Side-chain changes in an antibody Fv modeled against a PilZ domain-containing protein

An arginine projects from a strand at the heart of this site, flanked by lysines and lying beside a hydrophobic patch of isoleucine, leucine and proline. The target is a PilZ domain-containing protein from Betaproteobacteria, possibly one domain of a longer chain. All structures here were computed rather than measured, so every effect on binding is a prediction.

Target: MPPFDPYHERRGARRLQMGCKARIKSLHTGETHYGECVDLSVDGMAFRSSFVPQHGERLSVIVLAPAVGGLPGKPLEAEVEVRRCNEVKRGLVYEIGTRIIKRKN

Starting Fv: VH: QVQLQQSGAELVKPGASVKISCKASGYTFTDSDTNWVKQRPGKGLEWIGQISGYNGRTNYNGKFKGKATLTADKSSSTAYMQFSSLTSEDSAVYFCARSETYFPYAMDYWGQGTTLTVSS VL: DIQMTQTTSSLSASLGDRVSISCRASQDVSGFLNWYQQKPDGTVKLLIHYASQLHSGVPSRFSGSGFGTDYSLTITNLEQEDIATYFCQQDWGQTQTFGAGTKLEIK

Structure prediction before any mutation:
Amino acid sequence: MPPFDPYHERRGARRLQMGCKARIKSLHTGETHYGECVDLSVDGMAFRSSFVPQHGERLSVIVLAPAVGGLPGKPLEAEVEVRRCNEVKRGLVYEIGTRIIKRKN
Amino acid sequence: QVQLQQSGAELVKPGASVKISCKASGYTFTDSDTNWVKQRPGKGLEWIGQISGYNGRTNYNGKFKGKATLTADKSSSTAYMQFSSLTSEDSAVYFCARSETYFPYAMDYWGQGTTLTVSS
Amino acid sequence: DIQMTQTTSSLSASLGDRVSISCRASQDVSGFLNWYQQKPDGTVKLLIHYASQLHSGVPSRFSGSGFGTDYSLTITNLEQEDIATYFCQQDWGQTQTFGAGTKLEIK
Repeated sequence: MPPFDPYHERRGARRLQMGCKARIKSLHTGETHYGECVDLSVDGMAFRSSFVPQHGERLSVIVLAPAVGGLPGKPLEAEVEVRRCNEVKRGLVYEIGTRIIKRKN
Repeated sequence: QVQLQQSGAELVKPGASVKISCKASGYTFTDSDTNWVKQRPGKGLEWIGQISGYNGRTNYNGKFKGKATLTADKSSSTAYMQFSSLTSEDSAVYFCARSETYFPYAMDYWGQGTTLTVSS
Repeated sequence: DIQMTQTTSSLSASLGDRVSISCRASQDVSGFLNWYQQKPDGTVKLLIHYASQLHSGVPSRFSGSGFGTDYSLTITNLEQEDIATYFCQQDWGQTQTFGAGTKLEIK
């Protein structure tokens, strides 16, 4: 497994006050995982999930927007590359840091 | 201009194998997934699986694992689905359909369908 | 796998009518619900994606709504060309699944 870079820190990131529901699909295996997006910046996203990816794994992610005025917002859809994976709760929850490769919008 | 052209109807005996082709044109094959869908007479639609035109990654409906094999040839922009050990339950119309590789599975363009008849 | 249920297998309506077709998912699909039209000749086309977003070239008399597990497709001002079978499909789960279809006839 390639090592994660534990010292990578995204500056200027807009932090999410509450996690947004996310679907995470591995572009390497086709497997689908679910979690929350907990950090979002112009060039990166962080997720919390039970999924343990490999460094450099490419993922197709969907992040659901909270409803505003009773209508759900358009989801954020992106291809990302895994840069780090840290344990939050061993065997149950990991924080996955990613770099954005491409956004749909 | 987006077109998925499927190979012609097949009439085969039980136990045989068959390979159905789906030739793409009018879009970038390597940025897309090709999905395969089964429709038996009087029945609904069943998703068989998908294959990436970029790297050949597959994702199968568990019901079809070991039954269907998906392949792709990016040089000819053609996806293939092969069945083995055919039975009468495999008699159906089979569609290929495009979706984007990087985003959700909406199948925005469909082939014309290939009728497979398995009879003795 | 997520099961998709269209409880109405067929319905009959008059030209100019408004109809709605229901679709229920066995679990929350978060709006990742698509609608397809299959004409009598077998041709399949995408109508609606993400529950309510009209696909390019689809007439505005088609609309979709719903969230969570309950979704509907509405067709207004029915035309002869709307004779078809309509399928919902979810693309939230690992395995994509379809409803059994609703056949629309115009009398």

Numbering is sequential along each chain. At the start, the light-chain CDR-L3 loop lay against that arginine, target Arg23, and the nearby Lys21, Thr32 and Tyr34. Heavy-chain CDR-H2 faced target Lys25 and the turn from Leu27 to Gly30, while CDR-H3 reached target Ser60 and the strand from Glu77 to Glu79.

1. The first variant had phenylalanine in place of light-chain Tyr50, which rested on target Pro75, and tyrosine in place of light-chain Gln94, which hydrogen-bonded to target Thr32 and the Gly30 backbone. It was predicted to impair binding severely, and no reliable complex emerged. A rigid ring may be unable to reproduce the glutamine's bonds, although the loss could stem from either change.

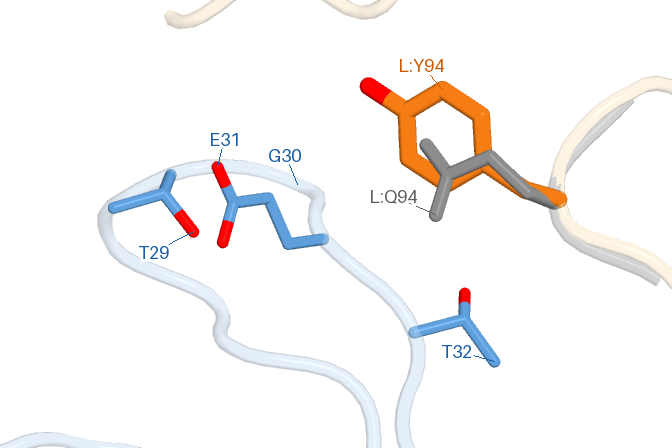
Tyrosine in place of light-chain Gln94, overlaid on the earlier pose near target Thr29 to Thr32, with the old side chain gray, the new one orange and target residues blue. Throughout, dashed lines are the polar contacts of just the one model drawn; the text counts only contacts that most of the models share.

2. Tryptophan was put in place of heavy-chain Tyr105, a CDR-H3 residue without steady target contact. This change alone was predicted to impair binding greatly, leaving the Fv's placement uncertain. Lost contacts cannot explain that; the larger ring may have crowded the loop.

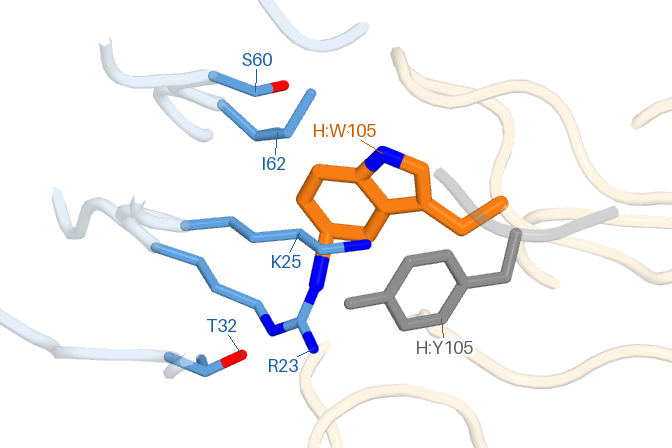
Tryptophan in place of heavy-chain Tyr105, with target Arg23, Lys25 and Ile62.

3. Phenylalanine in place of heavy-chain Tyr105, which had no stable target partner, was paired with isoleucine in place of light-chain Tyr50, the CDR-L2 ring on target Pro75. A large impairment of binding was predicted, with no dependable pose. Proline packs well against aromatic faces, so losing the ring may have mattered, but so may the missing hydroxyl at heavy-chain position 105.

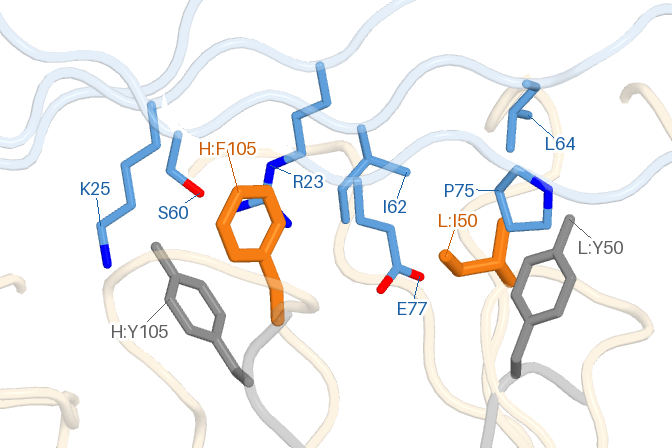
Isoleucine in place of light-chain Tyr50 and phenylalanine in place of heavy-chain Tyr105, with target Arg23, Ile62 and Pro75.

4. This variant carried glutamate in place of heavy-chain Thr101, which grazed target Leu27, and aspartate in place of light-chain Tyr50, which lay on target Pro75. The pair was predicted to impair binding sharply, and the complex could not be placed with confidence. Both changes brought charge toward nonpolar side chains, plausibly costing hydration without supplying a partner.

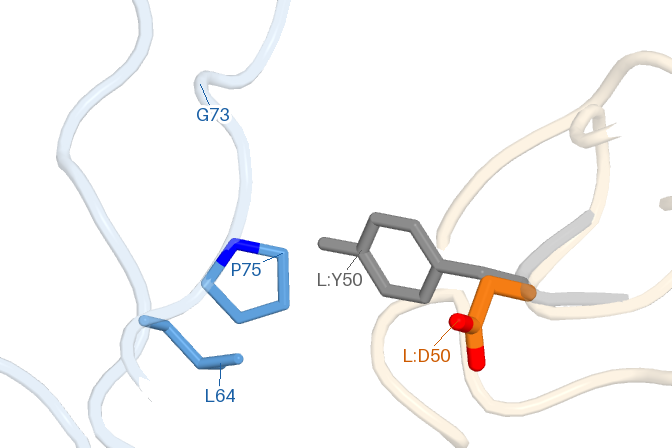
Aspartate in place of light-chain Tyr50, overlaid on the earlier pose near target Leu64, Gly73 and Pro75.

5. Isoleucine went in place of heavy-chain Thr101, at the edge of target Leu27, and tryptophan in place of light-chain Phe32, which packed against target Ile62, Leu64 and Pro75. Binding was predicted to be heavily impaired, and no trustworthy pose remained. The indole may have been too large for the hydrophobic patch, though its effect was not isolated.

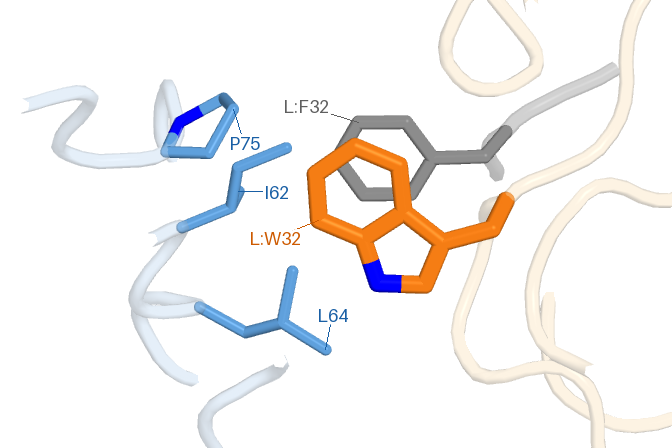
Tryptophan in place of light-chain Phe32, with target Ile62, Leu64 and Pro75.

6. Valine in place of light-chain Phe32 shortened the CDR-L1 side chain covering target Ile62, Leu64 and Pro75. Predicted binding was essentially unchanged, and the starting design was retained. Valine made no steady contact, but heavy-chain Asn59 gained packing on target Gly30, as did heavy-chain Tyr102 on target Lys102. The ring thus appeared dispensable, perhaps because these contacts compensated.

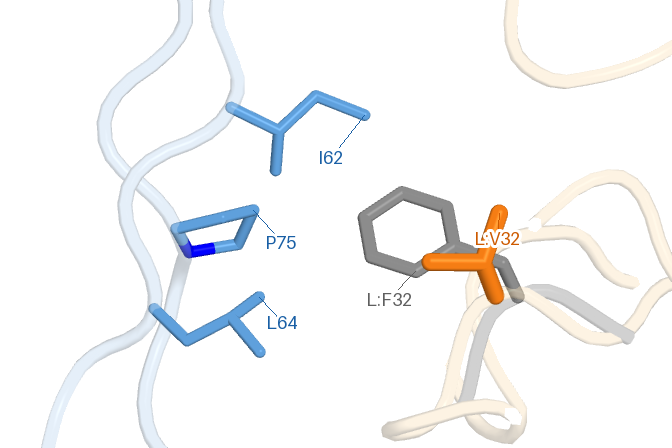
Valine in place of light-chain Phe32, with target Ile62, Leu64 and Pro75.

7. In CDR-L3, tyrosine in place of light-chain Trp92 accompanied leucine in place of light-chain Gln94. The tryptophan had packed on target Lys21, Arg23, Tyr34 and Leu64, and the glutamine had bonded to target Gly30 and Thr32. The variant was predicted to impair binding severely and yielded no credible complex. Tyrosine offers less surface and leucine's side chain cannot hydrogen-bond; either shortfall could have been responsible.

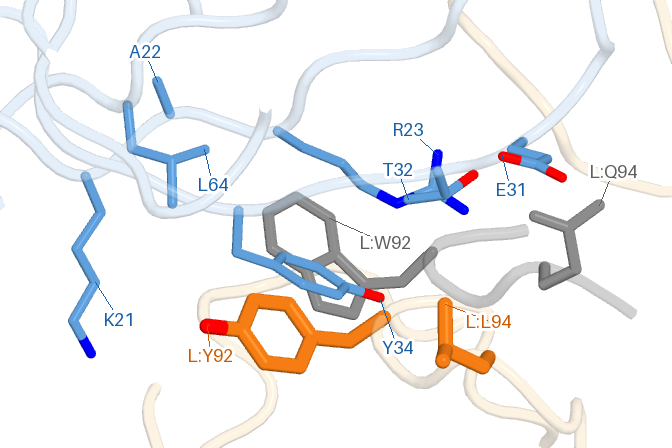
Tyrosine in place of light-chain Trp92 and leucine in place of light-chain Gln94, with target Lys21, Arg23, Thr32 and Tyr34.

8. Methionine was placed in CDR-H3 in place of heavy-chain Thr101, which only brushed target Leu27. It was predicted to improve binding, and this became the best design so far. Methionine itself touched target Lys25 and Leu27 only lightly. However, heavy-chain Tyr105 now packed on target Arg23, while heavy-chain Asn59 bonded to the target Thr29 backbone and packed on Gly30. The benefit may have been indirect, with the flexible side chain letting the loops settle.

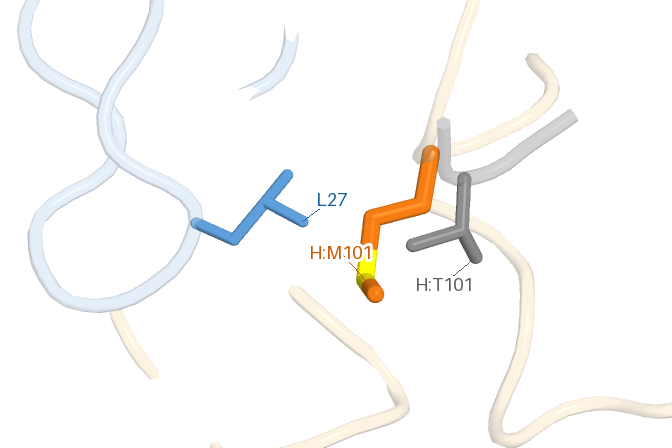
Methionine in place of heavy-chain Thr101, with target Leu27.

9. With Met101 carried forward, threonine was tried in place of light-chain Gln94, which hydrogen-bonded to the side chain and backbone of target Thr32. The change was predicted to impair binding greatly, and the pose became unreliable. Threonine is also polar but probably too short to make the same bonds.

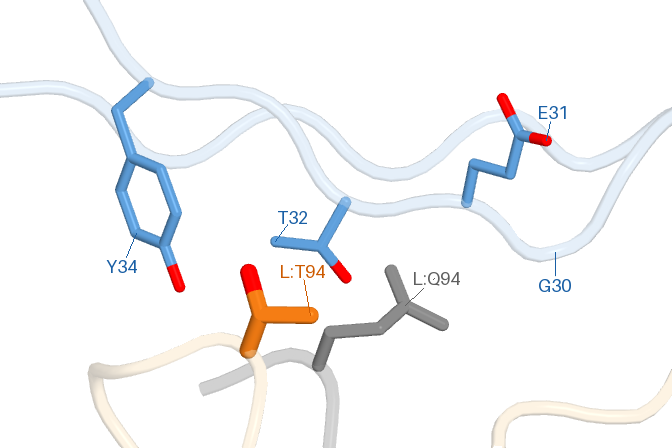
Threonine in place of light-chain Gln94, with target Gly30, Glu31, Thr32 and Tyr34.

10. Tyrosine was introduced in place of both heavy-chain Asp33, which formed a salt bridge with target Lys25, and heavy-chain Pro104, which skimmed target Glu77 and Lys104. Together they were predicted to improve binding, and both joined the best design so far. Tyr33 packed on and hydrogen-bonded to target Lys25; Tyr104 packed on target Ile62 and Glu77 and bonded to the latter. Heavy-chain Phe103 gained a backbone bond to target Arg23 and packing on Ser60, and heavy-chain Arg57 no longer sat near the like charge of target Lys25. Tyrosine can cover a charged residue's carbon stem while bonding to its tip, which may explain the joint gain.

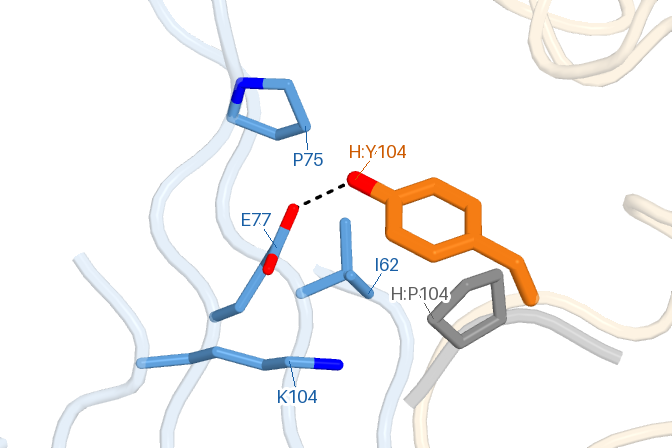
Tyrosine in place of heavy-chain Pro104, with target Ile62, Pro75, Glu77 and Lys104.

11. Aspartate in place of heavy-chain Arg57 reversed the charge of a CDR-H2 residue that now only grazed target His28 and Thr29. Binding was predicted to stay about level, and the change was not kept. Aspartate touched the same turn lightly, while bonds from heavy-chain Asn55 to the target His28 backbone and from the light-chain Trp92 backbone to target Arg23 were lost. Charge seemed to matter little at this peripheral position.

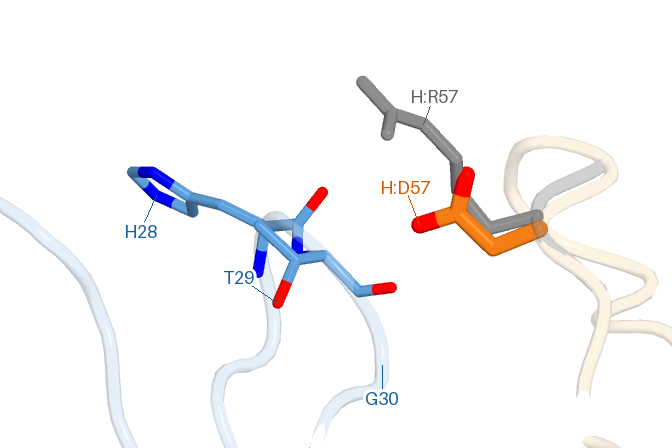
Aspartate in place of heavy-chain Arg57, with target His28, Thr29 and Gly30.

12. The next variant had threonine in place of heavy-chain Tyr33, the partner of target Lys25, and lysine in place of heavy-chain Tyr104, which engaged target Ile62 and Glu77. A severe impairment of binding was predicted, without a well-defined complex. Lysine could in principle pair with the glutamate, but that prospect apparently did not offset removing both rings.

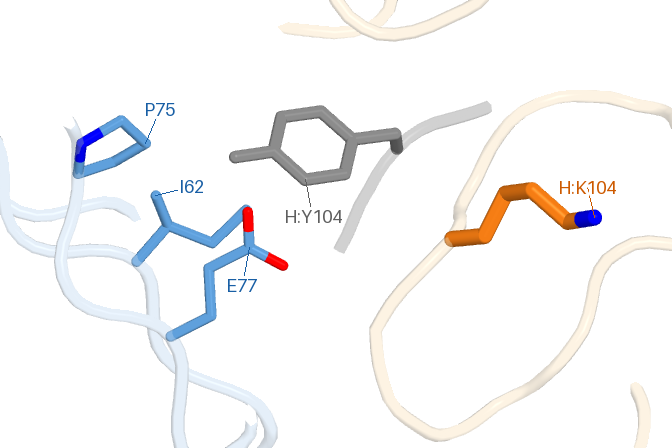
Lysine in place of heavy-chain Tyr104, with target Ile62, Pro75 and Glu77.

13. Glutamine in place of light-chain Asp28, salt-bridged to target Lys21, was combined with arginine in place of light-chain Tyr50, seated on target Pro75. These changes were predicted to impair binding strongly and gave no convincing pose. Both made the Fv more positive against a site rich in basic residues, though losing the salt bridge or the ring might have sufficed.

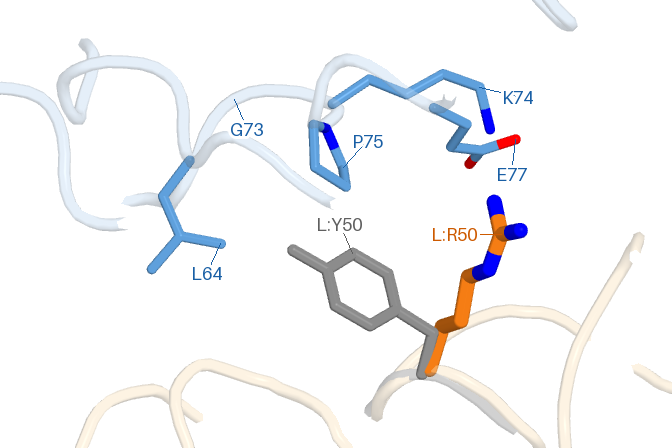
Arginine in place of light-chain Tyr50, overlaid on the earlier pose near target Lys74, Pro75 and Glu77.

14. Phenylalanine stood in place of heavy-chain Tyr102, which packed on target Leu27 and Glu79 and bonded through its backbone to Ser60. Tryptophan stood in place of heavy-chain Tyr104, the partner of target Ile62 and Glu77. The variant was predicted to impair binding markedly. Phe102 preserved the old contacts, whereas Trp104 still packed on target Ile62 but held Glu77 only through a backbone bond. Heavy-chain Phe103 exchanged its contacts with target Arg23 and Ser60 for packing on Lys102 and Arg103, and heavy-chain Tyr33 lost its bond to target Lys25. Tryptophan may have displaced the loop, but it was not tested alone.

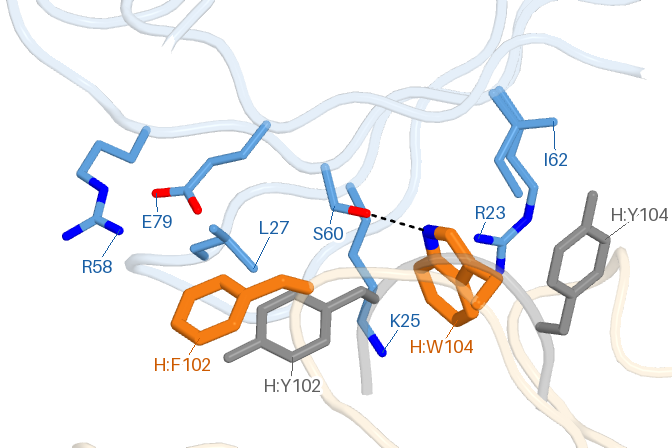
Tryptophan in place of heavy-chain Tyr104 and phenylalanine in place of heavy-chain Tyr102, with target Leu27, Ser60, Ile62 and Glu79.

15. Proline returned in place of heavy-chain Tyr104, which contacted target Ile62 and Glu77, alongside threonine in place of light-chain Gln94, which bonded to target Thr32. Predicted binding was greatly impaired, and the Fv shifted on the target. Proline made no steady contact, threonine merely packed on target Thr32, and heavy-chain Tyr33 and Tyr102 lost their packing on target Lys25 and Leu27, respectively. The missing bonds at light-chain position 94 fit the explanation offered for variant 9, though proline may have contributed.

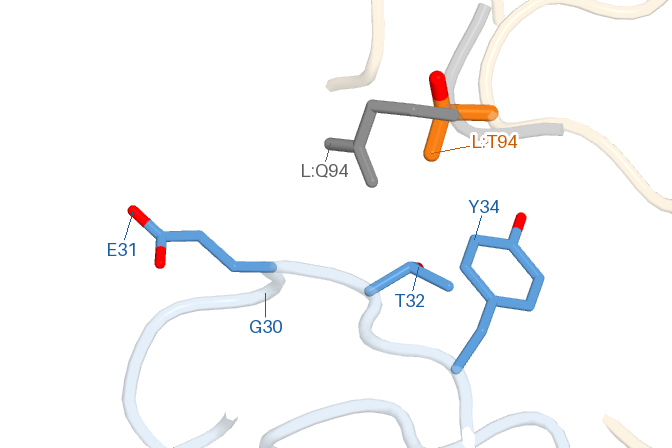
Threonine in place of light-chain Gln94, with target Gly30, Glu31, Thr32 and Tyr34.

16. Asparagine went in place of heavy-chain Arg57, marginally in contact with target His28 and Thr29, and threonine in place of heavy-chain Met101, which brushed target Leu27. No appreciable change in binding was predicted, and neither was adopted. Asn57 bonded to the backbone of target His28 and Thr29, while heavy-chain Asn55 lost its bond to His28 and Thr101 barely reached target Lys25. The new bonds may have offset those losses, or methionine may have mattered less by this stage.

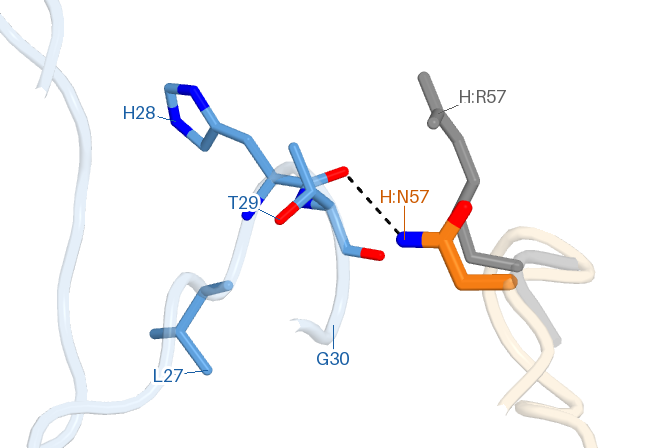
Asparagine in place of heavy-chain Arg57, with target Leu27 to Gly30.

17. Tyrosine in place of heavy-chain Ser32 in CDR-H1 was paired with isoleucine in place of light-chain Val29 in CDR-L1; neither original residue had steady target contact. The pair was predicted to improve binding and was kept. The new residues also lacked steady contacts. Heavy-chain Tyr105 gained a hydrogen bond to target Arg23, while bonds from heavy-chain Tyr33, heavy-chain Asn59 and light-chain Trp92 to target Lys25, Gly30 and Arg23, respectively, disappeared. The contacts do not clearly explain the gain; better support of the loops is one possibility.

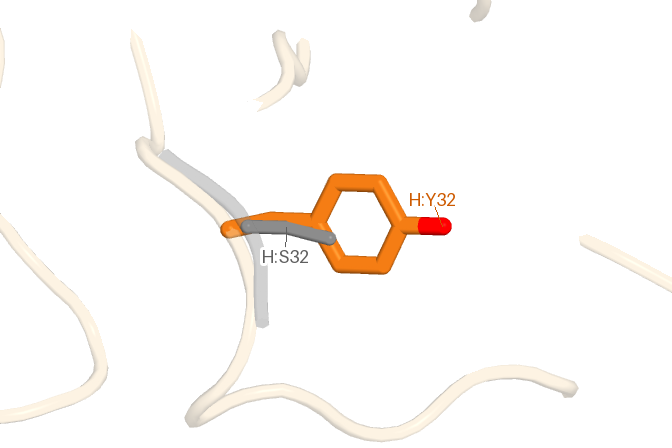
Tyrosine in place of heavy-chain Ser32, with no target residue close enough to be drawn.

Variant 17 was the best design overall, carrying heavy-chain Tyr32, Tyr33, Met101 and Tyr104 and light-chain Ile29. It was predicted to bind far better than the starting Fv, with a confidently modeled interface.

Final Fv: VH: QVQLQQSGAELVKPGASVKISCKASGYTFTDYYTNWVKQRPGKGLEWIGQISGYNGRTNYNGKFKGKATLTADKSSSTAYMQFSSLTSEDSAVYFCARSEMYFYYAMDYWGQGTTLTVSS VL: DIQMTQTTSSLSASLGDRVSISCRASQDISGFLNWYQQKPDGTVKLLIHYASQLHSGVPSRFSGSGFGTDYSLTITNLEQEDIATYFCQQDWGQTQTFGAGTKLEIK

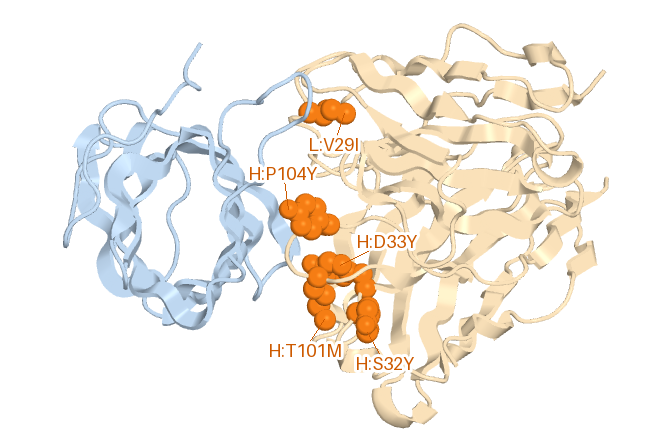
The whole final complex, with the target pale blue, the Fv pale orange and side chains that differ from the start shown as orange spheres.

Overall, the predictions favored aromatic side chains laid along the target's long charged residues. Light-chain Trp92 covered target Lys21, Arg23, Tyr34 and Leu64, and heavy-chain Tyr105 packed on and bonded to Arg23. Tyrosines at heavy-chain positions 33 and 104, favored as a pair, met target Lys25 and Glu77. Heavy-chain Tyr102 covered target Leu27, while heavy-chain Phe103, never varied, spanned target Ser60 to Ile62, Glu77, Ala78 and Lys104. Target Thr32 appeared to need a long hydrogen-bonding partner, supplied by light-chain Gln94. Every variant replacing light-chain Tyr50 on target Pro75 fared poorly, though always alongside another change.

The models were more tolerant at heavy-chain position 57 and accepted valine at light-chain position 32. They also favored methionine at heavy-chain position 101 and the paired heavy-chain Tyr32 and light-chain Ile29, despite little direct contact. The clearest changes to avoid were shortening light-chain Gln94 and enlarging heavy-chain Tyr105. Paired changes also cautioned against tryptophan at heavy-chain position 104 or light-chain position 32, and against charge facing target Pro75.